Designing a minibinder against a bacterial VOC domain-containing protein

The target was a bacterial VOC domain-containing protein: MAEGRVLGIGGMFIRSSDPARLAAWYRDHLGIAATQSGQPTPDGEWVWMQDAGPTVFAAFQDTSDYWQADRQVMLNLRVEGLDVLVARLGAAGVEATHREEMEGVGRFARIMDCDGNPLELWEPG

The starting binder was: MSPEEKKELQRKTDRLYKQIAFLMLMHAEGAVGPELLLKVVKEYNKVAPPERAKAKREEVARLLQ

In silico complex, binder last:
């Protein structure tokens, strides 16, 4: 018999003045099947089934400016092929605002979605 | 300390905090040994407020038991 326990993150909900536009942005640029996009990802997927892998949950001090202070959360997305992904995003007008490498952890790039929410792309290494 | 120096210290502290969080995860998954984690915790202790540094040392110690 299962005990009550948390298994993982089951979803992320973001407020937007235009949810359909935001959903399409994630579909088109990141390949994430998002509710209200109206279209599958470029790979034909209607549901985002995440690949297994590690997830960090960390609370930063509320005085931190590590991301915009008026956003409570910064989504970190585990990726592969970071250089190729960043180049493709840049070609589509989604510029990386910051790149970083952390010893023992991997490489990171920072972007913003079309609503100005910060996103971090993490390539484990 | 000048406003610029305070911002630099905070950004360094945040970066080390993030690095520790990821290294704890990578260690728990068997991807890295404890040595780098302990090294980064030592750097964090130099810059973080004492109560936060203590809490982080204790957390890491529990992970490494």
């Amino acid at each position: 018999m299962a005990e009550g326990r948390v298994l993982g993150i089951g979803g992320m909900f973001i407020r937007s003045s235009d949810p359909a536009r935001l959903a399409a942005w994630y579909r088109d640029h990141l390949g994430i099947a998002a509710t209200q996009s109206g279209q599958p990802t470029p790979d034909g997927e209607w549901v985002w089934m995440q690949d297994a892998g590690p997830t960090v949950f960390a609370a930063f001090q509320d005085t931190s400016d590590y991301w915009q202070a008026d956003r409570q959360v910064m989504l970190n997305l585990r990726v592969e092929g970071l250089d190729v992904l960043v180049a493709r995003l840049g070609a589509a007008g989604v510029e990386a605002t910051h790149r970083e490498e952390m010893e023992g952890v991997g490489r990171f790039a920072r972007i913003m979605d079309c609503d100005g929410n910060p996103l971090e792309l993490w390539e484990p290494g | 300390m000048s406003p610029e120096e305070k911002k630099e210290l905070q950004r360094k502290t945040d970066r080390l905090y993030k690095q520790i969080a990821f290294l704890m995860l990578m260690h728990a998954e068997g991807a890295v040994g404890p040595e780098l984690l302990l090294k980064v915790v030592k750097e964090y202790n130099k810059v973080a407020p004492p109560e936060r540094a203590k809490a982080k040392r204790e957390e890491v110690a529990r992970l490494l038991q």

All structures and outcomes here were computed from models of the interface, not measured.

The first variant, p.Tyr17His, p.Phe22Trp and p.Met26Leu, ranked far lower than the starting design, which remained the template for further mutations. In the binder's first helix, Tyr17 had hydrogen-bonded to the backbone of target Ala59, Phe22 had nestled among target Val56, Val105, Phe108 and Trp122, and Met26 had touched that same tryptophan. The variant could not be placed reliably, so crowding by the larger ring at position 22 was only a possibility.

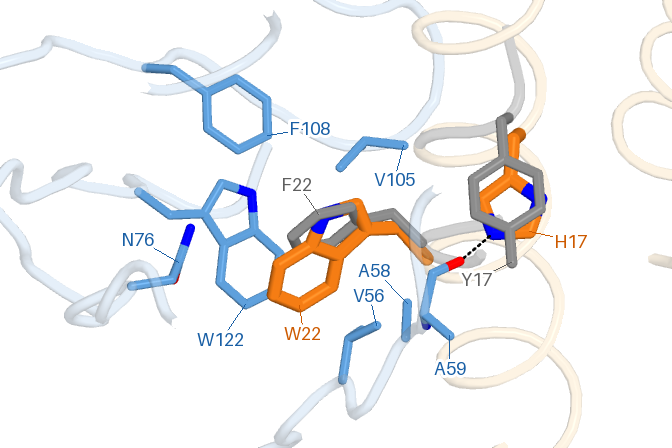
Mutations p.Phe22Trp and p.Tyr17His, with old side chains gray and new ones orange, beside target residues in blue, including Val56, Ala59 and Trp122. These views use one predicted model apiece and draw its polar contacts as dashes; only those that persist from model to model count as bonds in the text.

With p.Gln10Asn, p.Asp14Asn and p.Phe22Leu, predicted affinity decreased sharply. Binder Gln10 had hydrogen-bonded to the backbone of target Thr63, and binder Asp14 to target Ser64. No dependable binding arrangement emerged, leaving both the polar changes and the lost aromatic ring as suspects.

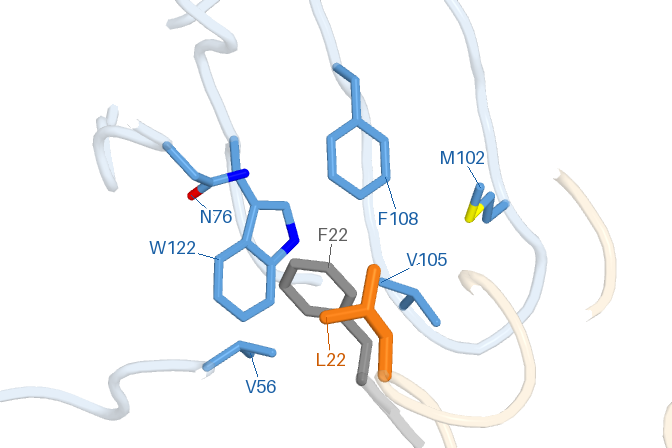
Mutation p.Phe22Leu among target Val56, Val105, Phe108 and Trp122.

The combination p.Leu9Ile, p.Glu29Leu and p.Arg52Leu ranked about level with the template and was not kept. Binder position 9 made no lasting target contact, Leu29 leaned more fully on target Pro54, and Leu52, in the third helix, met target Gln61 as arginine had. These positions seemed tolerant.

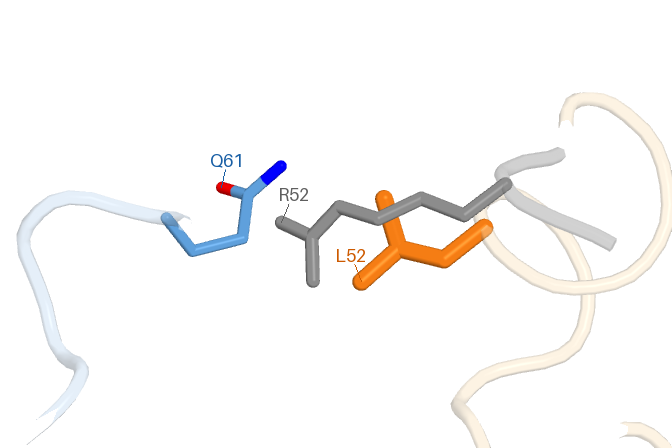
Mutation p.Arg52Leu beside target Gln61.

A variant carrying p.Arg15Leu, p.Phe22Met and p.Arg52Val was predicted to bind more weakly. Binder Leu15 still touched the target but lacked arginine's salt bridge to target Glu100 and hydrogen bond to the Glu101 backbone. Binder Met22 kept phenylalanine's neighbours, while Val52 lost target Gln61. The missing polar bonds may have mattered, as may replacing a rigid ring with a flexible chain.

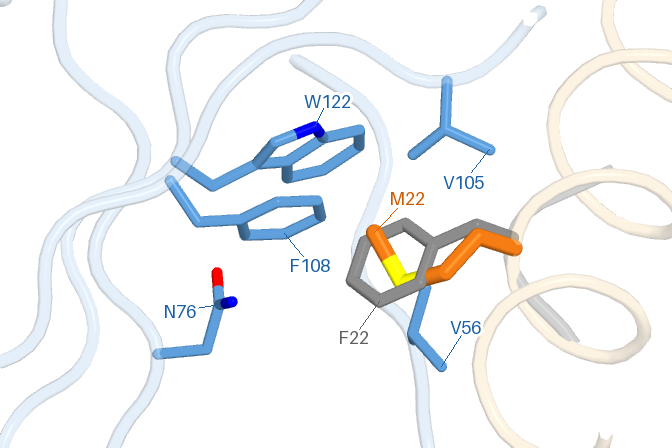
Mutation p.Phe22Met among target Val56, Val105, Phe108 and Trp122.

Predicted affinity was much lower with p.Asp14Asn, p.Tyr17Leu and p.Ala21Leu. Binder Asn14 hydrogen-bonded to target Asp65 but gave up Phe60, Ser64 and Tyr66, and binder Leu17 lost tyrosine's hold on target Ala59 and Phe60. Binder Leu21 settled against target Val56 and Ala58, apparently too little compensation, especially as contacts with target Pro54 and Trp122 were lost farther along the helix.

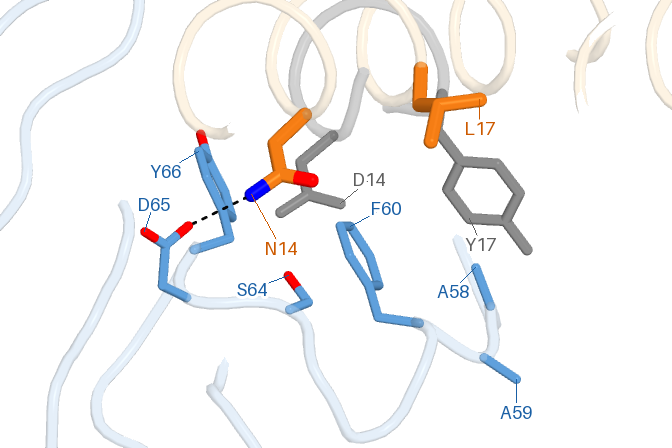
Mutations p.Asp14Asn and p.Tyr17Leu near target Ala59, Phe60, Ser64 and Asp65.

Together, p.Lys18Ala, p.Phe22Lys and p.Leu36Arg ranked far lower. Binder Lys18 had stretched along target Phe60, Tyr66, Met102 and Phe108 to form a salt bridge with Glu120, and binder Leu36, in the second helix, had rested on target Glu103. The new complex was too uncertain to interpret, though truncating lysine and putting a charge into a hydrophobic patch could both be costly.

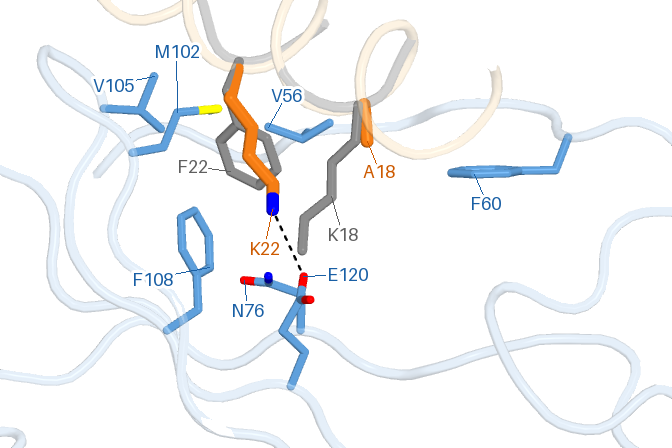
Mutations p.Phe22Lys and p.Lys18Ala near target Val56, Phe60, Phe108 and Glu120.

For p.Arg15Leu, p.Lys18Leu and p.Phe22Asn, predicted affinity decreased greatly. These removed the binder charges that had paired with target Glu100 and Glu120, and offered the hydrophobic patch a small polar amide. Without a trustworthy placement of the binder, the effects could not be separated.

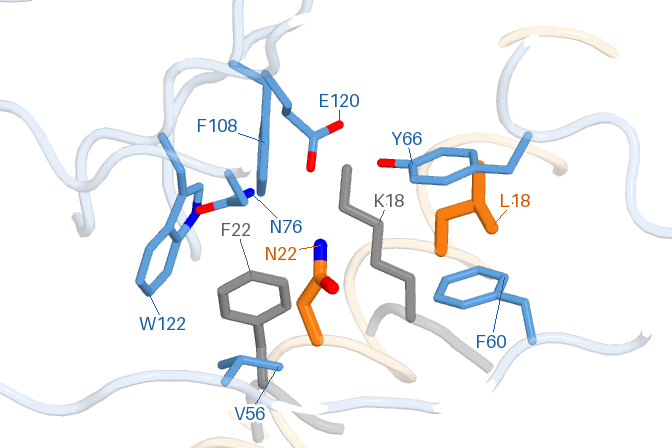
Mutations p.Lys18Leu and p.Phe22Asn near target Phe60, Phe108, Glu120 and Trp122.

The variant with p.Lys18Arg, p.Ala21Phe and p.Arg52Leu was predicted to bind more tightly and became the template. Binder Arg18 hydrogen-bonded to target Tyr66 and formed a salt bridge with Glu100. Where alanine had only grazed target Val56 and Ala58, binder Phe21 covered both and reached Phe60, probably filling unused space. Binder Leu52 just brushed target Gln61, so positions 18 and 21 were the likelier contributors, although neither was tested alone.

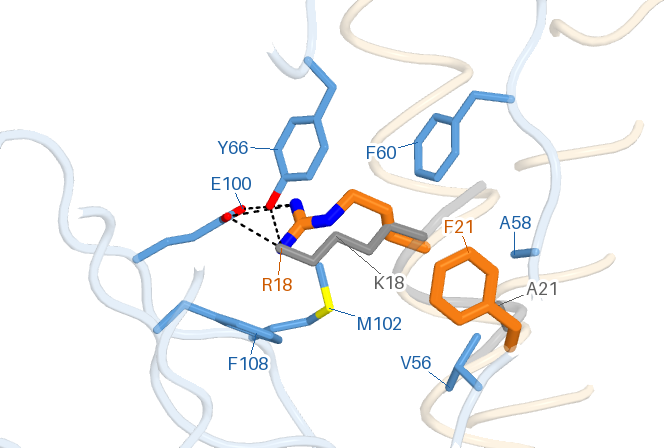
Mutations p.Lys18Arg and p.Ala21Phe near target Val56, Phe60, Tyr66 and Glu100.

Predicted affinity increased with p.Phe22Tyr, p.Leu25Val and p.Ala31Lys, and all were carried into the new template. Binder Tyr22 retained the ring's hydrophobic contacts and added hydrogen bonds to target Asn76 and Glu120, suggesting that its hydroxyl suited the patch's polar edge. The smaller binder Val25 kept target Pro54 and Val56 but lost Thr55 and Trp122, while Lys31, in a binder loop, stayed clear of the target. No one mutation could be credited.

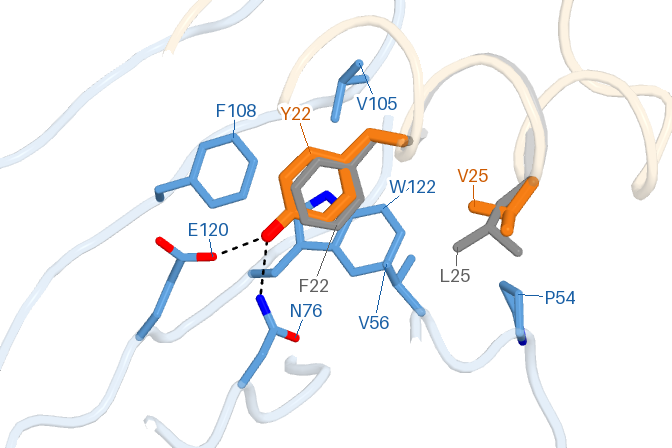
Mutations p.Phe22Tyr and p.Leu25Val near target Pro54, Asn76, Glu120 and Trp122.

Introducing p.His27Ile, p.Ala28Val and p.Glu51Lys left predicted affinity essentially unchanged, and the template stood. None of these binder positions engaged the target consistently before or after. Binder Met26 lost contact with target Trp122 at no evident cost.

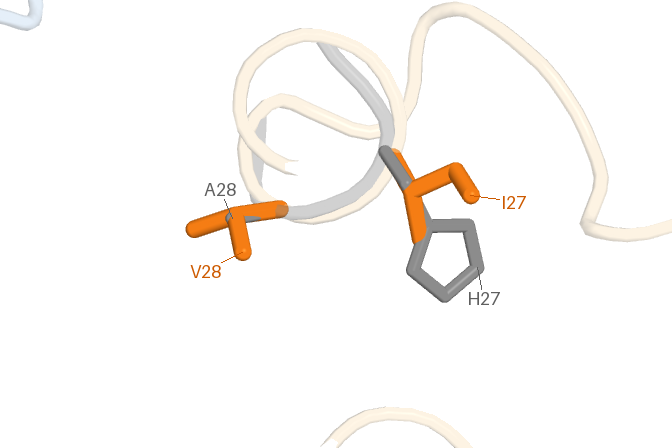
Mutations p.His27Ile and p.Ala28Val, with no target residue close enough to draw.

A variant combining p.Leu9Ile, p.Gln19Trp and p.Leu63Phe ranked lower. Like glutamine, binder Trp19 lay against target Met102 and hydrogen-bonded to the Glu103 backbone, and it added packing with Glu103. Binder positions 9 and 63 remained off the interface. The contacts did not explain the decline.

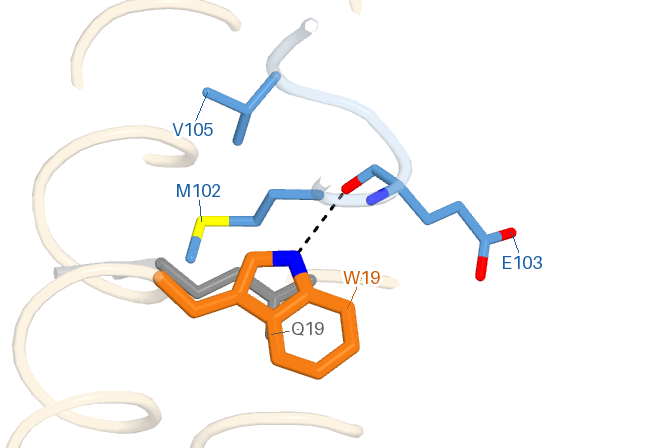
Mutation p.Gln19Trp beside target Met102, Glu103 and Val105.

With p.Lys7Met, p.Phe21Met and p.Tyr22Lys, the design was predicted to bind far more weakly. Binder Met7 gained contact with target Asp65, but Met21 merely skimmed the surface and lost target Phe60. Binder Lys22 lacked tyrosine's hydrogen bonds and sat among target Val105, Phe108 and Trp122, where shielding a charge from water was probably unfavorable.

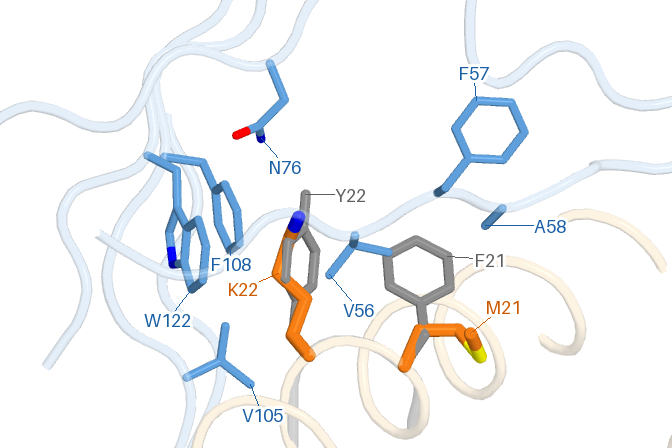
Mutations p.Tyr22Lys and p.Phe21Met near target Val56, Ala58, Phe108 and Trp122.

The set p.Arg18Lys, p.Tyr22Phe and p.Leu63Phe ranked about the same as the template and was not adopted. Binder Lys18 kept bonds to target Tyr66 and Glu120 but not Glu100, against which binder Arg15 now rested. Binder Phe22 preserved the ring contacts without the hydrogen bonds, and Phe63 stayed off the interface. Neither Arg18 nor the Tyr22 hydroxyl therefore appeared indispensable.

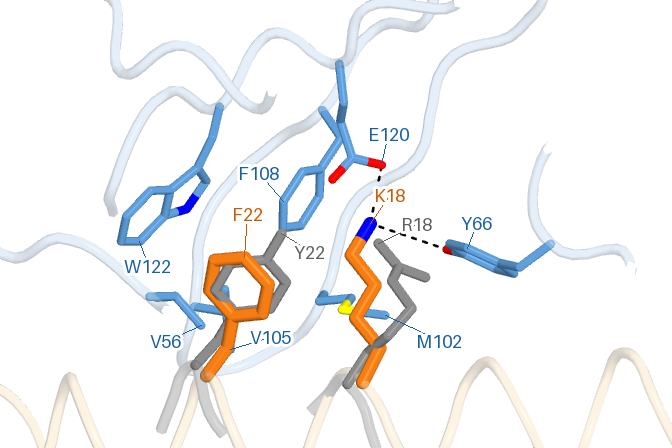
Mutations p.Arg18Lys and p.Tyr22Phe near target Tyr66, Phe108, Glu120 and Trp122.

Predicted affinity was lower for p.Gln10Asn, p.Tyr17Arg and p.Leu52Val. None of the new side chains held a stable target contact. The shorter binder Asn10 lost the hydrogen bond to target Thr63, and binder Arg17 gave up target Ala58, Ala59 and Phe60. As with leucine earlier, this suggested that tyrosine fitted position 17 better.

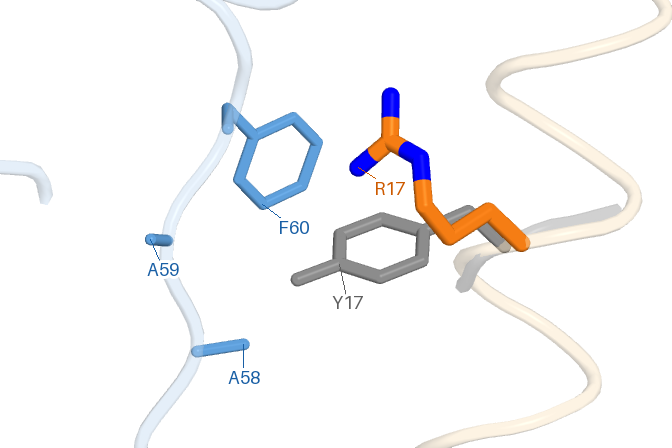
Mutation p.Tyr17Arg beside target Ala58, Ala59 and Phe60.

The variant bearing p.Thr13Val, p.Arg18Lys and p.Lys54Glu ranked far lower. Binder positions 13 and 54 had no persistent target partners. Binder Lys18 lost target Phe60 and Glu100 and lay near the like-charged target Arg110. Binder Gln10, Arg11 and Phe21 also lost interactions with target Thr63, Asp65 and Phe60, respectively. Because p.Arg18Lys had been tolerated in other company, it could not simply be blamed, and the size of the drop remained unexplained.

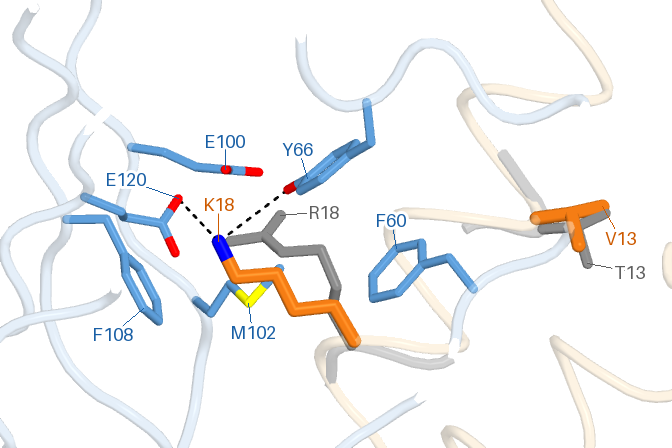
Mutations p.Arg18Lys and p.Thr13Val with target Phe60, Tyr66, Glu100 and Glu120.

With p.Gln19Trp, p.Ala28Val and p.Val40Ala, predicted affinity was higher, and this variant became the template. Binder Trp19 kept glutamine's contacts with target Met102 and the Glu103 backbone, binder positions 28 and 40 stayed off the interface, and binder Met26 lost target Trp122. The contacts offered no clear reason for the gain. Since Trp19 had also appeared in a lower-ranking variant, the accompanying mutations presumably mattered.

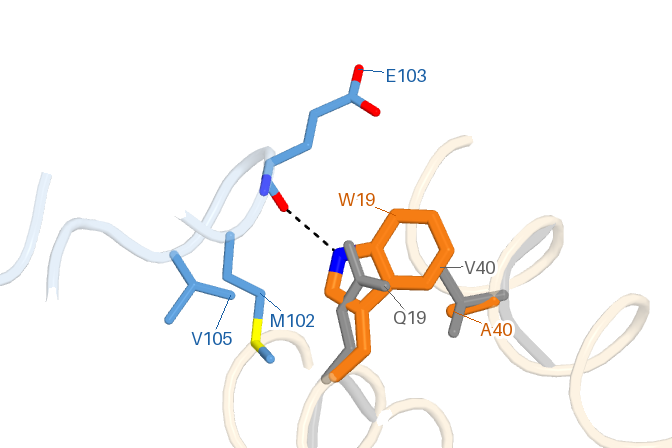
Mutations p.Gln19Trp and p.Val40Ala with target Met102, Glu103 and Val105.

That variant was the best overall, ranking far higher than the start with a confidently predicted interface. It carried p.Lys18Arg, p.Gln19Trp, p.Ala21Phe, p.Phe22Tyr, p.Leu25Val, p.Ala28Val, p.Ala31Lys, p.Val40Ala and p.Arg52Leu.

Its sequence was: MSPEEKKELQRKTDRLYRWIFYLMVMHVEGKVGPELLLKAVKEYNKVAPPELAKAKREEVARLLQ

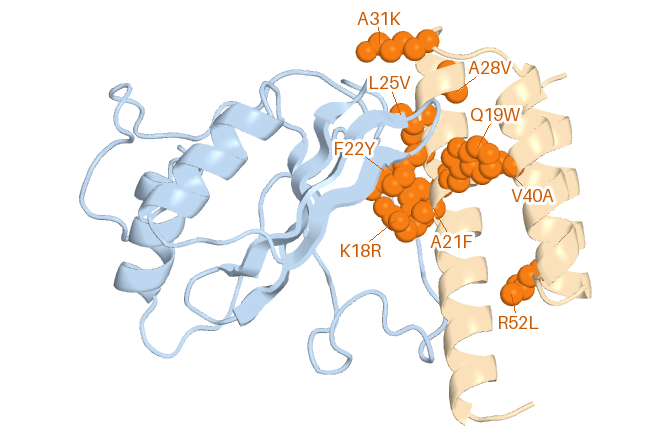
The whole final complex, with the target pale blue, the binder pale orange and side chains that differ from the start as orange spheres.

The predictions favored an interface carried by the binder's first helix, with aromatic side chains at its centre: tyrosine at 17 against target Ala59 and Phe60, phenylalanine at 21 over target Val56, Ala58 and Phe60, and tyrosine or phenylalanine at 22 among target Val56, Val105, Phe108 and Trp122. They also favored long, positive side chains facing target Glu100 and Glu120, with arginine at binder position 15 and, more dependably than lysine, at 18. Binder Gln10 and Asp14 supplied hydrogen bonds to the target loop at Thr63 and Ser64, while position 19 accommodated glutamine or tryptophan, depending on context.

Because mutations always came in groups, each preference remained an inference. The models argued against replacing the ring at binder position 22 with a charged, small polar, aliphatic or bulkier side chain, removing the positive charges at 15 and 18, or giving up the hydrogen-bonding residues at 10, 14 and 17.